A nanobody against the helix and strand of a Fis family regulator

An exposed helix beside a β-strand poses a mixed problem in recognition. The helix here displays a methionine among charged and polar side chains, while the strand offers backbone hydrogen bonds and aromatic rings. A partner has to cover nonpolar surface while compensating the polar groups from which it strips water. The target is a Fis family transcriptional regulator from Shewanella, and the binder is a nanobody. No affinity measurements support what follows; structures and outcomes alike are computed predictions.

Target sequence: MRKSDKKIENTIRMVLTEVCERLKGEVVGFEWLTHKVNFNNVNQTLTITFMFDSFASLRSAKAALKTDEMAKEAANALAKQNIHLKNFVKQCHFDTDERNG

Starting binder sequence: QVQLVESGGGLVQPGGSLRLSCAASGFSEPDLAQPSKGWFRQAPGQGLEAVAAIIDDGGSLYYADSVKGRFTISRDNSKNTLYLQMNSLRAEDTAVYYCAAMDSLGPGYRLAAHYWGQGTLVTVSS

This is the structural model for those sequences.
Amino acid sequence: MRKSDKKIENTIRMVLTEVCERLKGEVVGFEWLTHKVNFNNVNQTLTITFMFDSFASLRSAKAALKTDEMAKEAANALAKQNIHLKNFVKQCHFDTDERNG
Amino acid sequence: QVQLVESGGGLVQPGGSLRLSCAASGFSEPDLAQPSKGWFRQAPGQGLEAVAAIIDDGGSLYYADSVKGRFTISRDNSKNTLYLQMNSLRAEDTAVYYCAAMDSLGPGYRLAAHYWGQGTLVTVSS
């Protein structure tokens, strides 16, 4: 990993940890997030997956447009650190580890 | 049970210095799982902000742009204590400062702060 890639990754981790902790207090059922990135094109390839505790809480958050707000908050926080998602609507995903039931 | 306890907050003049400490106890297996430790702050009516962190058990450091060059994060492993040296303090540094232990894993892994202190207040005022 190049020094510049390491700095960008550290920034992503800290910014997204900040976002995660804020959203855990605001969005019922949201628990944690993860990210993927290709350092050759961060703005286009950075994806964030927001993980919920259940299908029920996830559906409720989507119906209330909370997931849209979560994506916007993440995009805004990253932008403050000069990471500008090309299309944050497509780069943010929402999921759950709950078994199908 | 893991406990993080901050200390060193107080009232200081602009341009002054202050050192925050975060003493960790009850860490054993959880410390190995959260090898990144850092400082966050929250001013009244504002959102939480990441300030500085020691990432991956010292493999790299993070500083928010707003504090770079003025704040220095360090640790003393023999005392299981994290420090934040704050120099050239400004009014906008006024906040409650929190110590946190965080997941160190990179892309494709969980990002979350797992343990938090109760906070220490820093007030920068004439």
């Amino acid at each position: 990993m190049r020094k510049s890639d390491k700095k960008i990754e550290n920034t992503i981790r800290m910014v997204l940890t900040e976002v995660c902790e804020r959203l855990k207090g605001e969005v019922v059922g949201f628990e944690w997030l993860t990210h993927k990135v290709n350092f050759n094109n961060v703005n286009q390839t950075l994806t964030i997956t927001f993980m919920f505790d259940s299908f029920a809480s996830l559906r409720s958050a989507k119906a209330a447009l909370k997931t849209d707000e979560m994506a916007k908050e993440a995009a805004n926080a990253l932008a403050k650190q000069n990471i500008h998602l090309k299309n944050f609507v497509k780069q943010c995903h929402f999921d759950t580890d709950e078994r199908n039931g | 049970q893991v406990q993080l306890v901050e200390s060193g907050g107080g009232l200081v003049q602009p341009g002054g210095s202050l050192r925050l400490s975060c003493a960790a106890s009850g860490f054993s297996e959880p410390d190995l799982a959260q090898p990144s430790k850092g400082w966050f702050r929250q001013a009244p009516g504002q959102g939480l902000e990441a300030v500085a962190a020691i990432i991956d058990d010292g493999g790299s450091l993070y500083y928010a742009d707003s504090v770079k060059g003025r704040f220095t994060i360090s640790r003393d492993n023999s005392k299981n204590t994290l420090y934040l040296q704050m120099n050239s303090l400004r009014a906008e540094d006024t906040a409650v400062y929190y110590c946190a232990a965080m997941d160190s894993l990179g892309p494709g892994y969980r990002l979350a702060a797992h343990y938090w202190g109760q906070g220490t207040l820093v007030t920068v005022s004439s």

Numbering is sequential along each chain, not by an antibody scheme. At the start, binder residues F40, A50, A53, I55, Y62 and M102 surround M14 on the target helix. In CDR2, D56 forms a salt bridge with target R13, while CDR3 runs along the target strand from W32 to H35. Each design is made from the running best and compared with it.

With M102R, the binder is predicted to bind the target less readily. M102, in CDR3, lies against target M14 and T17, whereas the arginine variant has no reliably modelled binding mode. A charge may be hard to accommodate on this largely nonpolar patch. The starting design remains the running best.

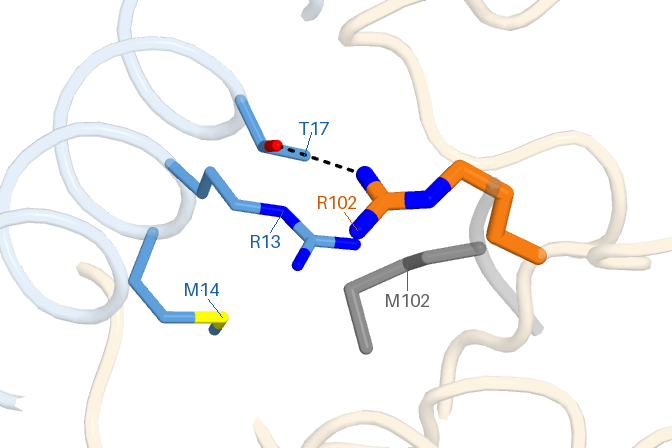
M102R beside target R13, M14 and T17, with the old side chain gray, the new one orange and target residues blue. The close-ups each come from a single predicted structure, whose polar contacts are dashed; the text counts only contacts that most of the models share.

In a word, the prediction for P107F is worse. The CDR3 proline rests on target E9 and H35, and with phenylalanine the complex cannot be placed with confidence. The loop may miss proline's backbone restraint or lack room for the larger ring.

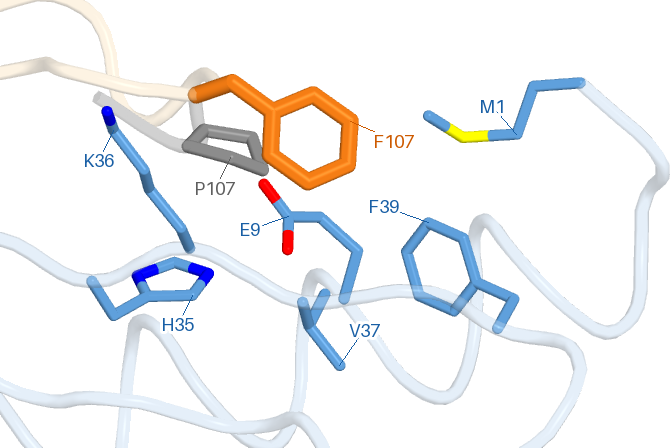
P107F with target E9, H35, K36, V37 and F39.

The binder is changed by P107I. What follows for predicted binding is impairment. Again, no dependable arrangement replaces the contacts with target E9 and H35. That aromatic and branched side chains both fall short suggests that proline's shape matters more than hydrophobicity, and P107 stays.

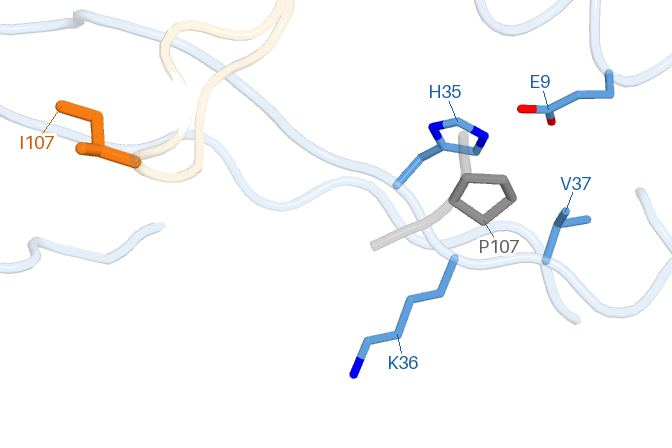
P107I laid onto the earlier pose, near target E9, H35, K36 and V37.

Carrying M102L, the binder is expected to bind about as before. Leucine only grazes target M14 and T17, but binder L48 gains contact with target E21, and binder L111 with target H35. These gains may offset the looser fit. The mutation is not carried forward.

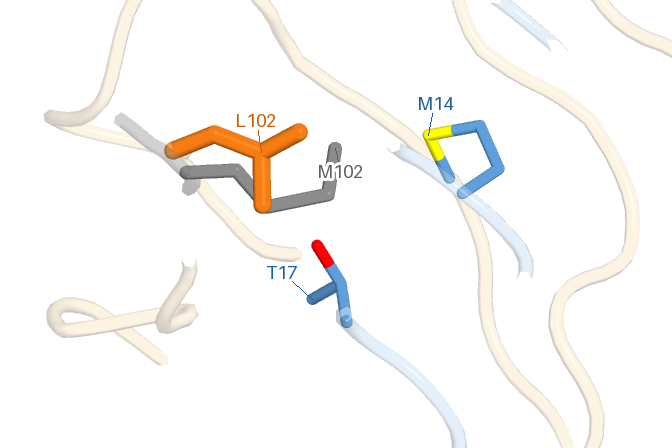
M102L beside target M14 and T17.

For the CDR2 pair S60K/Y62A, the computed verdict is worse. S60 hydrogen-bonds to target N10 and Y62 covers target T11 and M14; with both replaced, the binder's position becomes uncertain. The cost could lie in either mutation or both, and neither is kept.

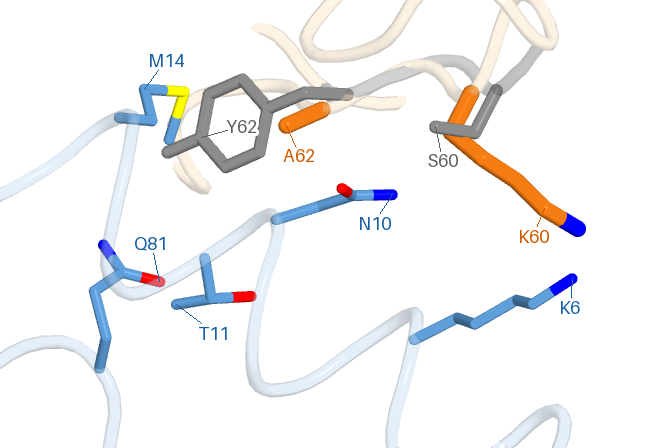
S60K/Y62A with target K6, N10, T11, M14 and Q81.

The next design introduces A113I, and the predicted consequence is enhanced binding. This CDR3 position keeps its packing and backbone hydrogen bond with target E21, and now also reaches target T17. The larger side chain plausibly covers more of these neighbouring helical turns, where even polar residues offer nonpolar carbon. A113I enters the running best.

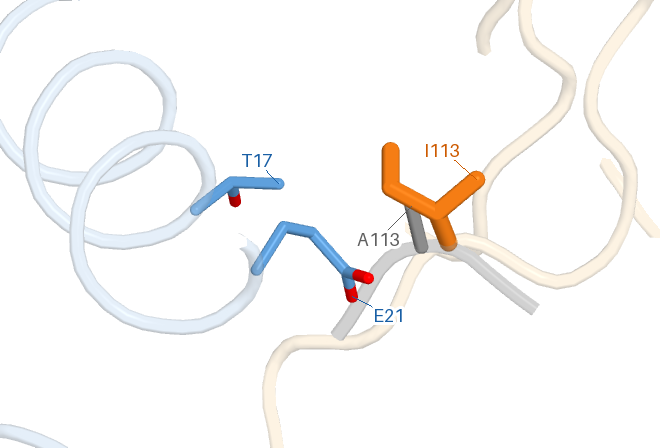
A113I beside target T17 and E21.

With R110G, the binder is predicted to bind far more readily. The CDR3 arginine leans on target W32, whereas glycine only brushes target R13, T17 and L33. Elsewhere, backbone hydrogen bonds appear between binder L111 and target T17 and between binder D65 and target Q81. Binder S104 alters its bond to target R13, and P107 gives up its packing on target E9 and H35. Glycine may let the loop settle differently, and removing a positive charge near R13 may also help. The running best now carries R110G/A113I.

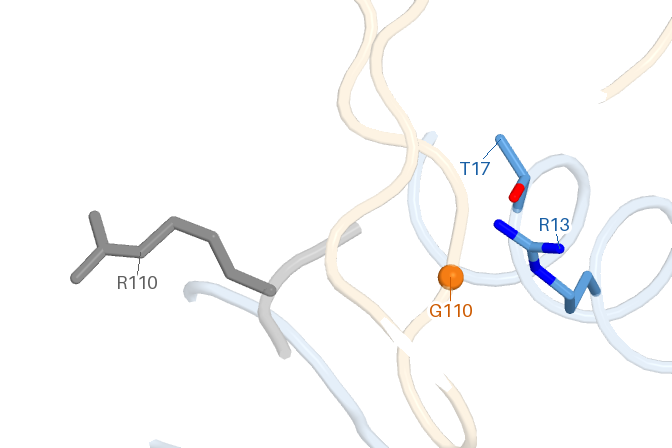
R110G near target R13 and T17, with the old binder laid onto the new pose.

Put briefly, the prediction for I113G is far worse. The side chain that covers target T17 and E21 is gone, and no trustworthy complex emerges. Together with the advantage of isoleucine over alanine, this suggests that nonpolar bulk is useful here, although extra flexibility could also contribute. I113 is retained.

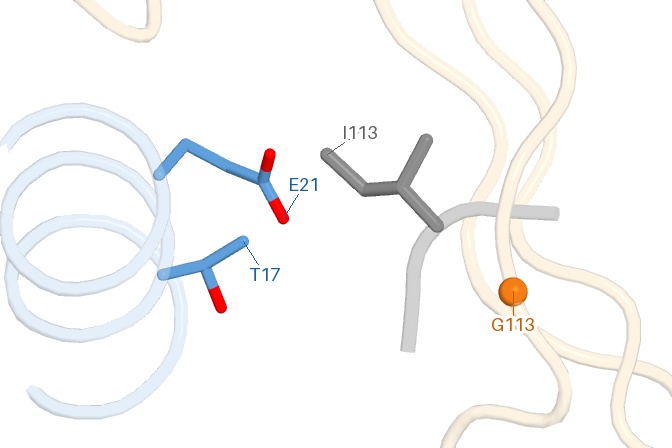
I113G laid onto the earlier pose, beside target T17 and E21.

The binder is changed by A53G, and a large impairment of predicted binding follows. This CDR2 position trades its contact with target M14 for a backbone hydrogen bond to target N10. Binder I55 also leaves M14, and the salt bridge from D56 to target R13 breaks. New contacts, including binder Y62 on target Q81, do not compensate. The alanine methyl seems to help seat the whole loop, and it stays.

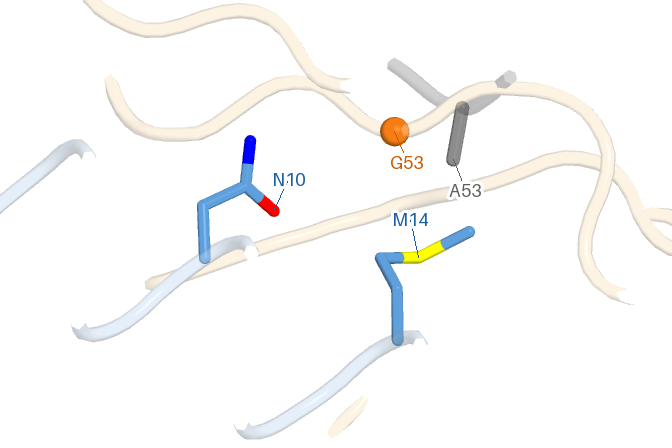
A53G beside target N10 and M14.

Bearing I55L/G110I, the binder is expected to bind less readily. In CDR2, leucine preserves the contacts with target N10 and M14, while I110 reaches target L16, C20 and L33. Binder D57 gains a salt bridge to target K6, and S60 loses its hydrogen bond to target N10. The contacts do not readily explain the decline. It would fit a preference for glycine at 110, but the mutations are not separated, and both are dropped.

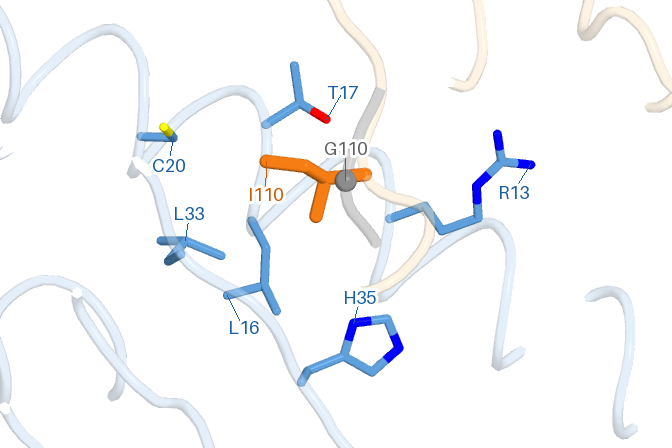
G110I among target R13, L16, T17, C20, L33 and H35.

The computed verdict on Y62M is far worse. Methionine still touches target T11 and M14 and adds N10, yet binder I55 loses M14 and D56 loses its bridge to target R13. The rigid ring may brace CDR2 in a way that a flexible chain cannot. Tyrosine is kept.

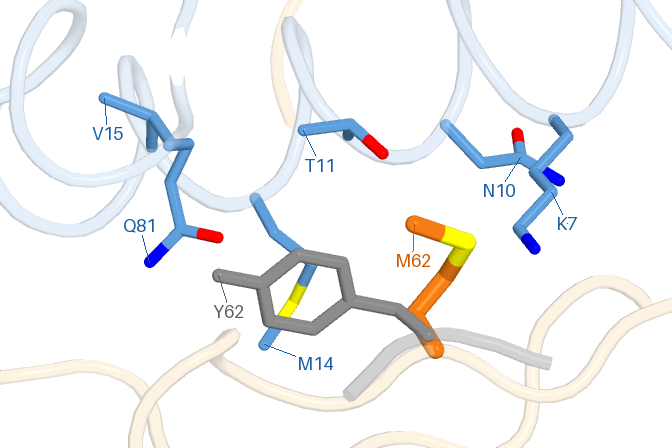
Y62M with target K7, N10, T11, M14, V15 and Q81.

The binder next receives Y62R/Y109N. What follows for predicted binding is severe impairment. In the running best, Y62 covers target T11 and M14, while Y109 in CDR3 lies on target W32 and T34 and has a backbone hydrogen bond with R13. With polar side chains replacing both rings, no convincing binding mode is found. The loss cannot be assigned to either mutation, and neither is retained.

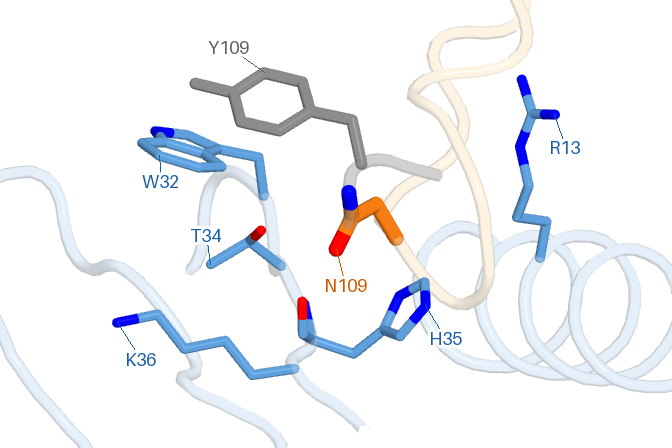
Y109N laid onto the earlier pose, near target R13, W32, T34 and H35.

With I55T/L61N in CDR2, the binder is predicted to bind far less readily. I55 presses on target N10 and M14, but threonine merely skims K6 and N10; position 61 is peripheral before and after. The binder shifts, losing the links from its D56, S60 and D65 to target R13, N10 and Q81, respectively. Reduced nonpolar cover for M14 is a plausible cause, though L61N may contribute. The running best is unchanged.

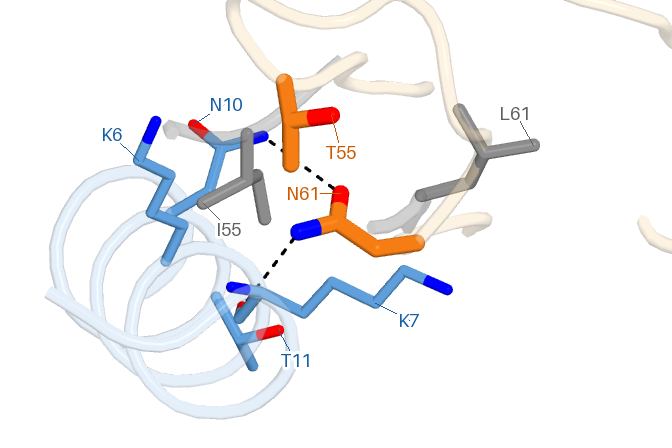
I55T/L61N near target K6, K7, N10 and T11, with the old binder laid onto the new pose.

In a word, the prediction for S60T is neutral. Threonine retains a hydroxyl and the hydrogen bond to target N10, while its packing moves from target K6 to K7 and N10. Target Q81 bonds to binder Y62 and Y63 instead of D65, and binder G108 loses a bond to target T34. The exchanges appear roughly to cancel, and S60T is not adopted.

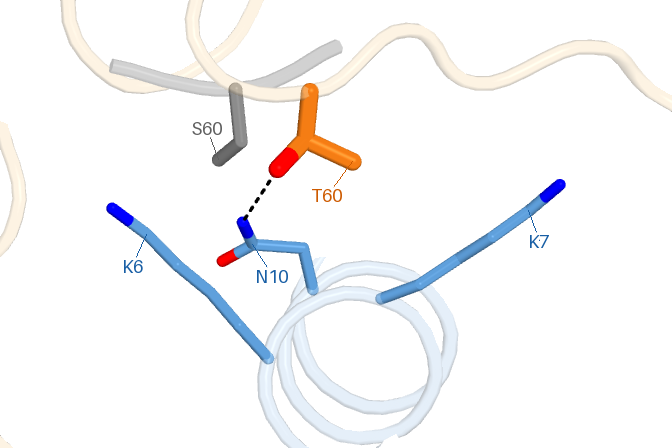
S60T beside target K6, K7 and N10.

The binder is changed by S60G/G108S, and the predicted result is enhanced binding. G60 gives up the hydrogen bond to target N10. In CDR3, where G108 has backbone hydrogen bonds with target T34 and H35, serine bonds to T34 and rests against W32. Binder L105 settles onto target R13 and M14, while S104 loses its bond to R13 and both L111 and I113 lose contacts with target T17. Binder Y109 now lies between helix and strand, with L111 on target W32. This reorganization may account for the gain, although neither mutation can be credited alone. Both join the running best.

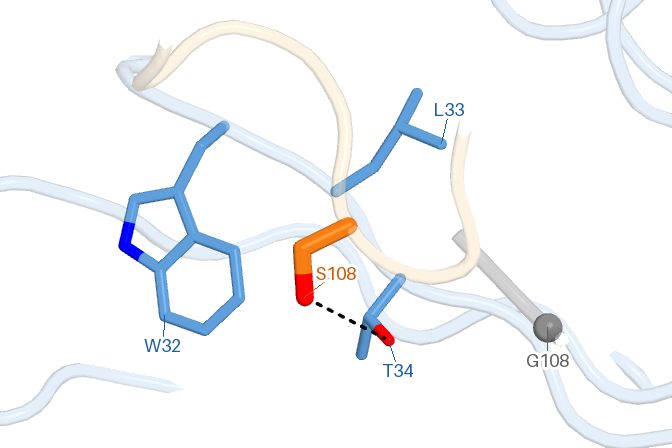
G108S near target W32, L33 and T34, with the old binder laid onto the new pose.

Given Y109V, the binder is expected to bind far less readily. Y109 now contacts target R13, L16, T17, C20, L33 and H35, pairing its backbone with L33 and hydrogen-bonding to H35. The valine variant yields no dependable model of the complex. Its short side chain probably cannot span this groove, and tyrosine stays.

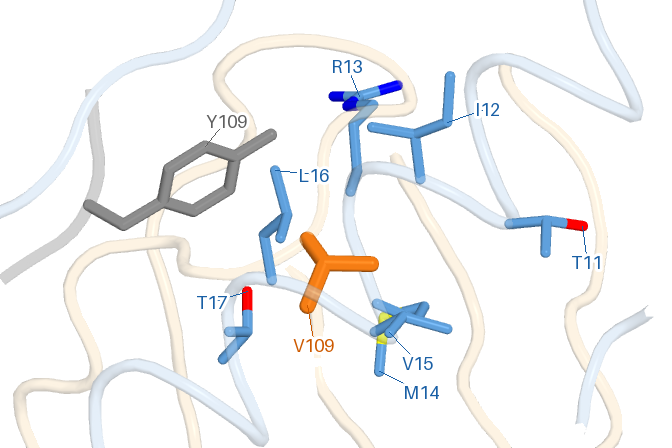
Y109V laid onto the earlier pose, beside target residues T11 through T17.

For D103S/L111P in CDR3, the computed verdict is far worse. Position 103 has no persistent target contact in either form, while proline loses the contact of L111 with target W32. Binder A50 and L105 also withdraw from target M14, and L48 from target E21. Proline may distort the loop, or D103 may support it internally; this design cannot distinguish the two and is set aside.

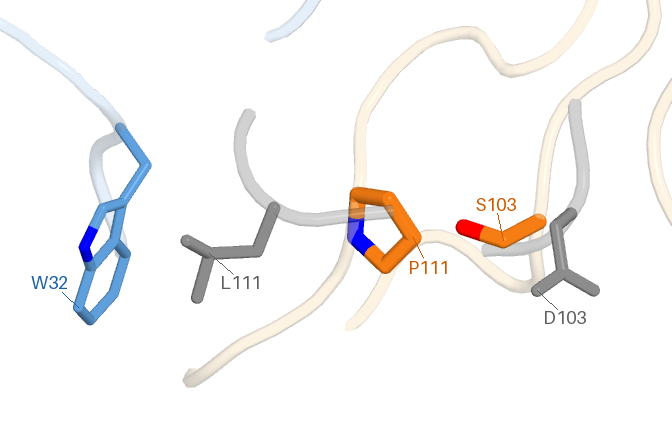
D103S/L111P with target W32.

The binder is altered by Y109F. What follows for predicted binding is impairment. Phenylalanine lies on target W32 and T34 instead of in the groove, without tyrosine's bonds to L33 and H35. Binder S108 gains backbone pairing with target H35, but framework residues F40, L48 and A50 each lose packing against the helix. The hydroxyl apparently helps hold the ring in place, and Y109 is retained.

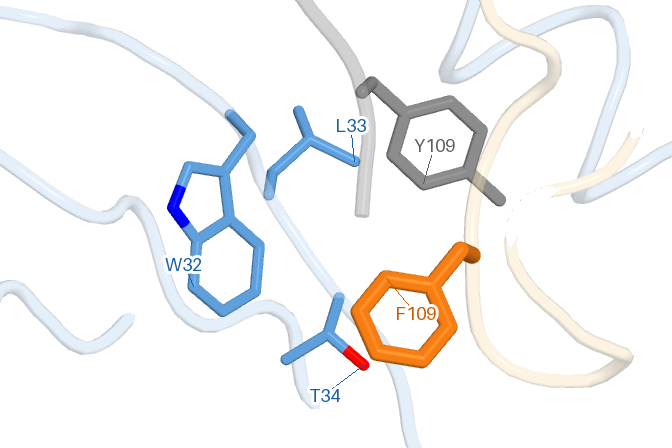
Y109F near target W32, L33 and T34, with the old binder laid onto the new pose.

With D56G, the binder is predicted to bind far less readily. The salt bridge from CDR2 to target R13 disappears, and glycine makes no lasting contact in its place. Binder A50 loses target M14, and L105 loses both M14 and T17. The charge pair may therefore help align the surrounding nonpolar contacts. D56 is kept.

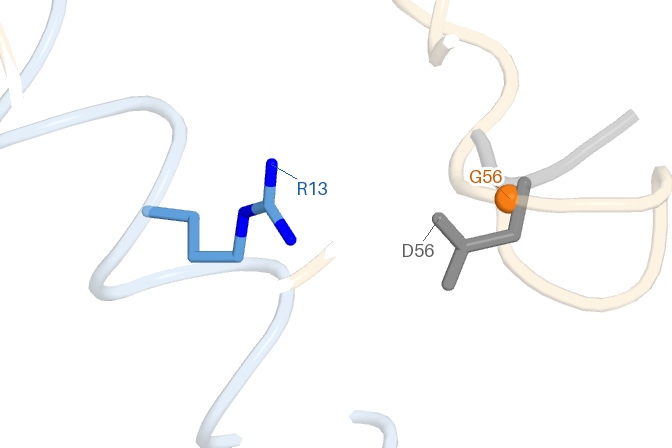
D56G beside target R13.

The best design of the series carries S60G/G108S/R110G/A113I. It is predicted to bind far better than the starting design, and its interface is modelled with confidence.

Final binder sequence: QVQLVESGGGLVQPGGSLRLSCAASGFSEPDLAQPSKGWFRQAPGQGLEAVAAIIDDGGGLYYADSVKGRFTISRDNSKNTLYLQMNSLRAEDTAVYYCAAMDSLGPSYGLAIHYWGQGTLVTVSS

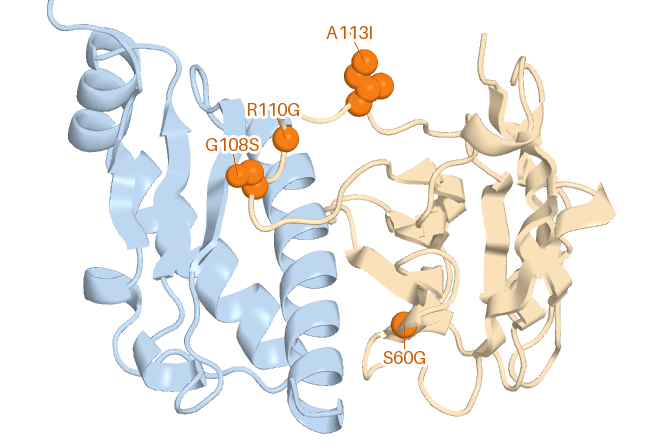
The whole final complex, with the target pale blue, the binder pale orange and the side chains that differ from the start as orange spheres.

On the helix, the predictions favor a nonpolar enclosure for target M14, supplied by binder F40, A50, A53, I55, Y62 and L105. Single mutations support a methyl group at 53 and tyrosine at 62, together with aspartate at 56 to pair with target R13. Between helix and strand they favor tyrosine at 109, hydroxyl included, while binder P107, S108 and L111 engage target W32, T34 and H35.

The predictions also favor glycine at binder position 110, and G60 with S108 as a pair. Isoleucine is preferred at 113 where it is compared, although its contact with target T17 does not survive the later loop rearrangement. They argue against arginine at 102, bulky replacements for P107, and glycine at 53, 56 or 113. The favored binder keeps M14 covered, R13 paired and the groove beside the strand filled by a tyrosine.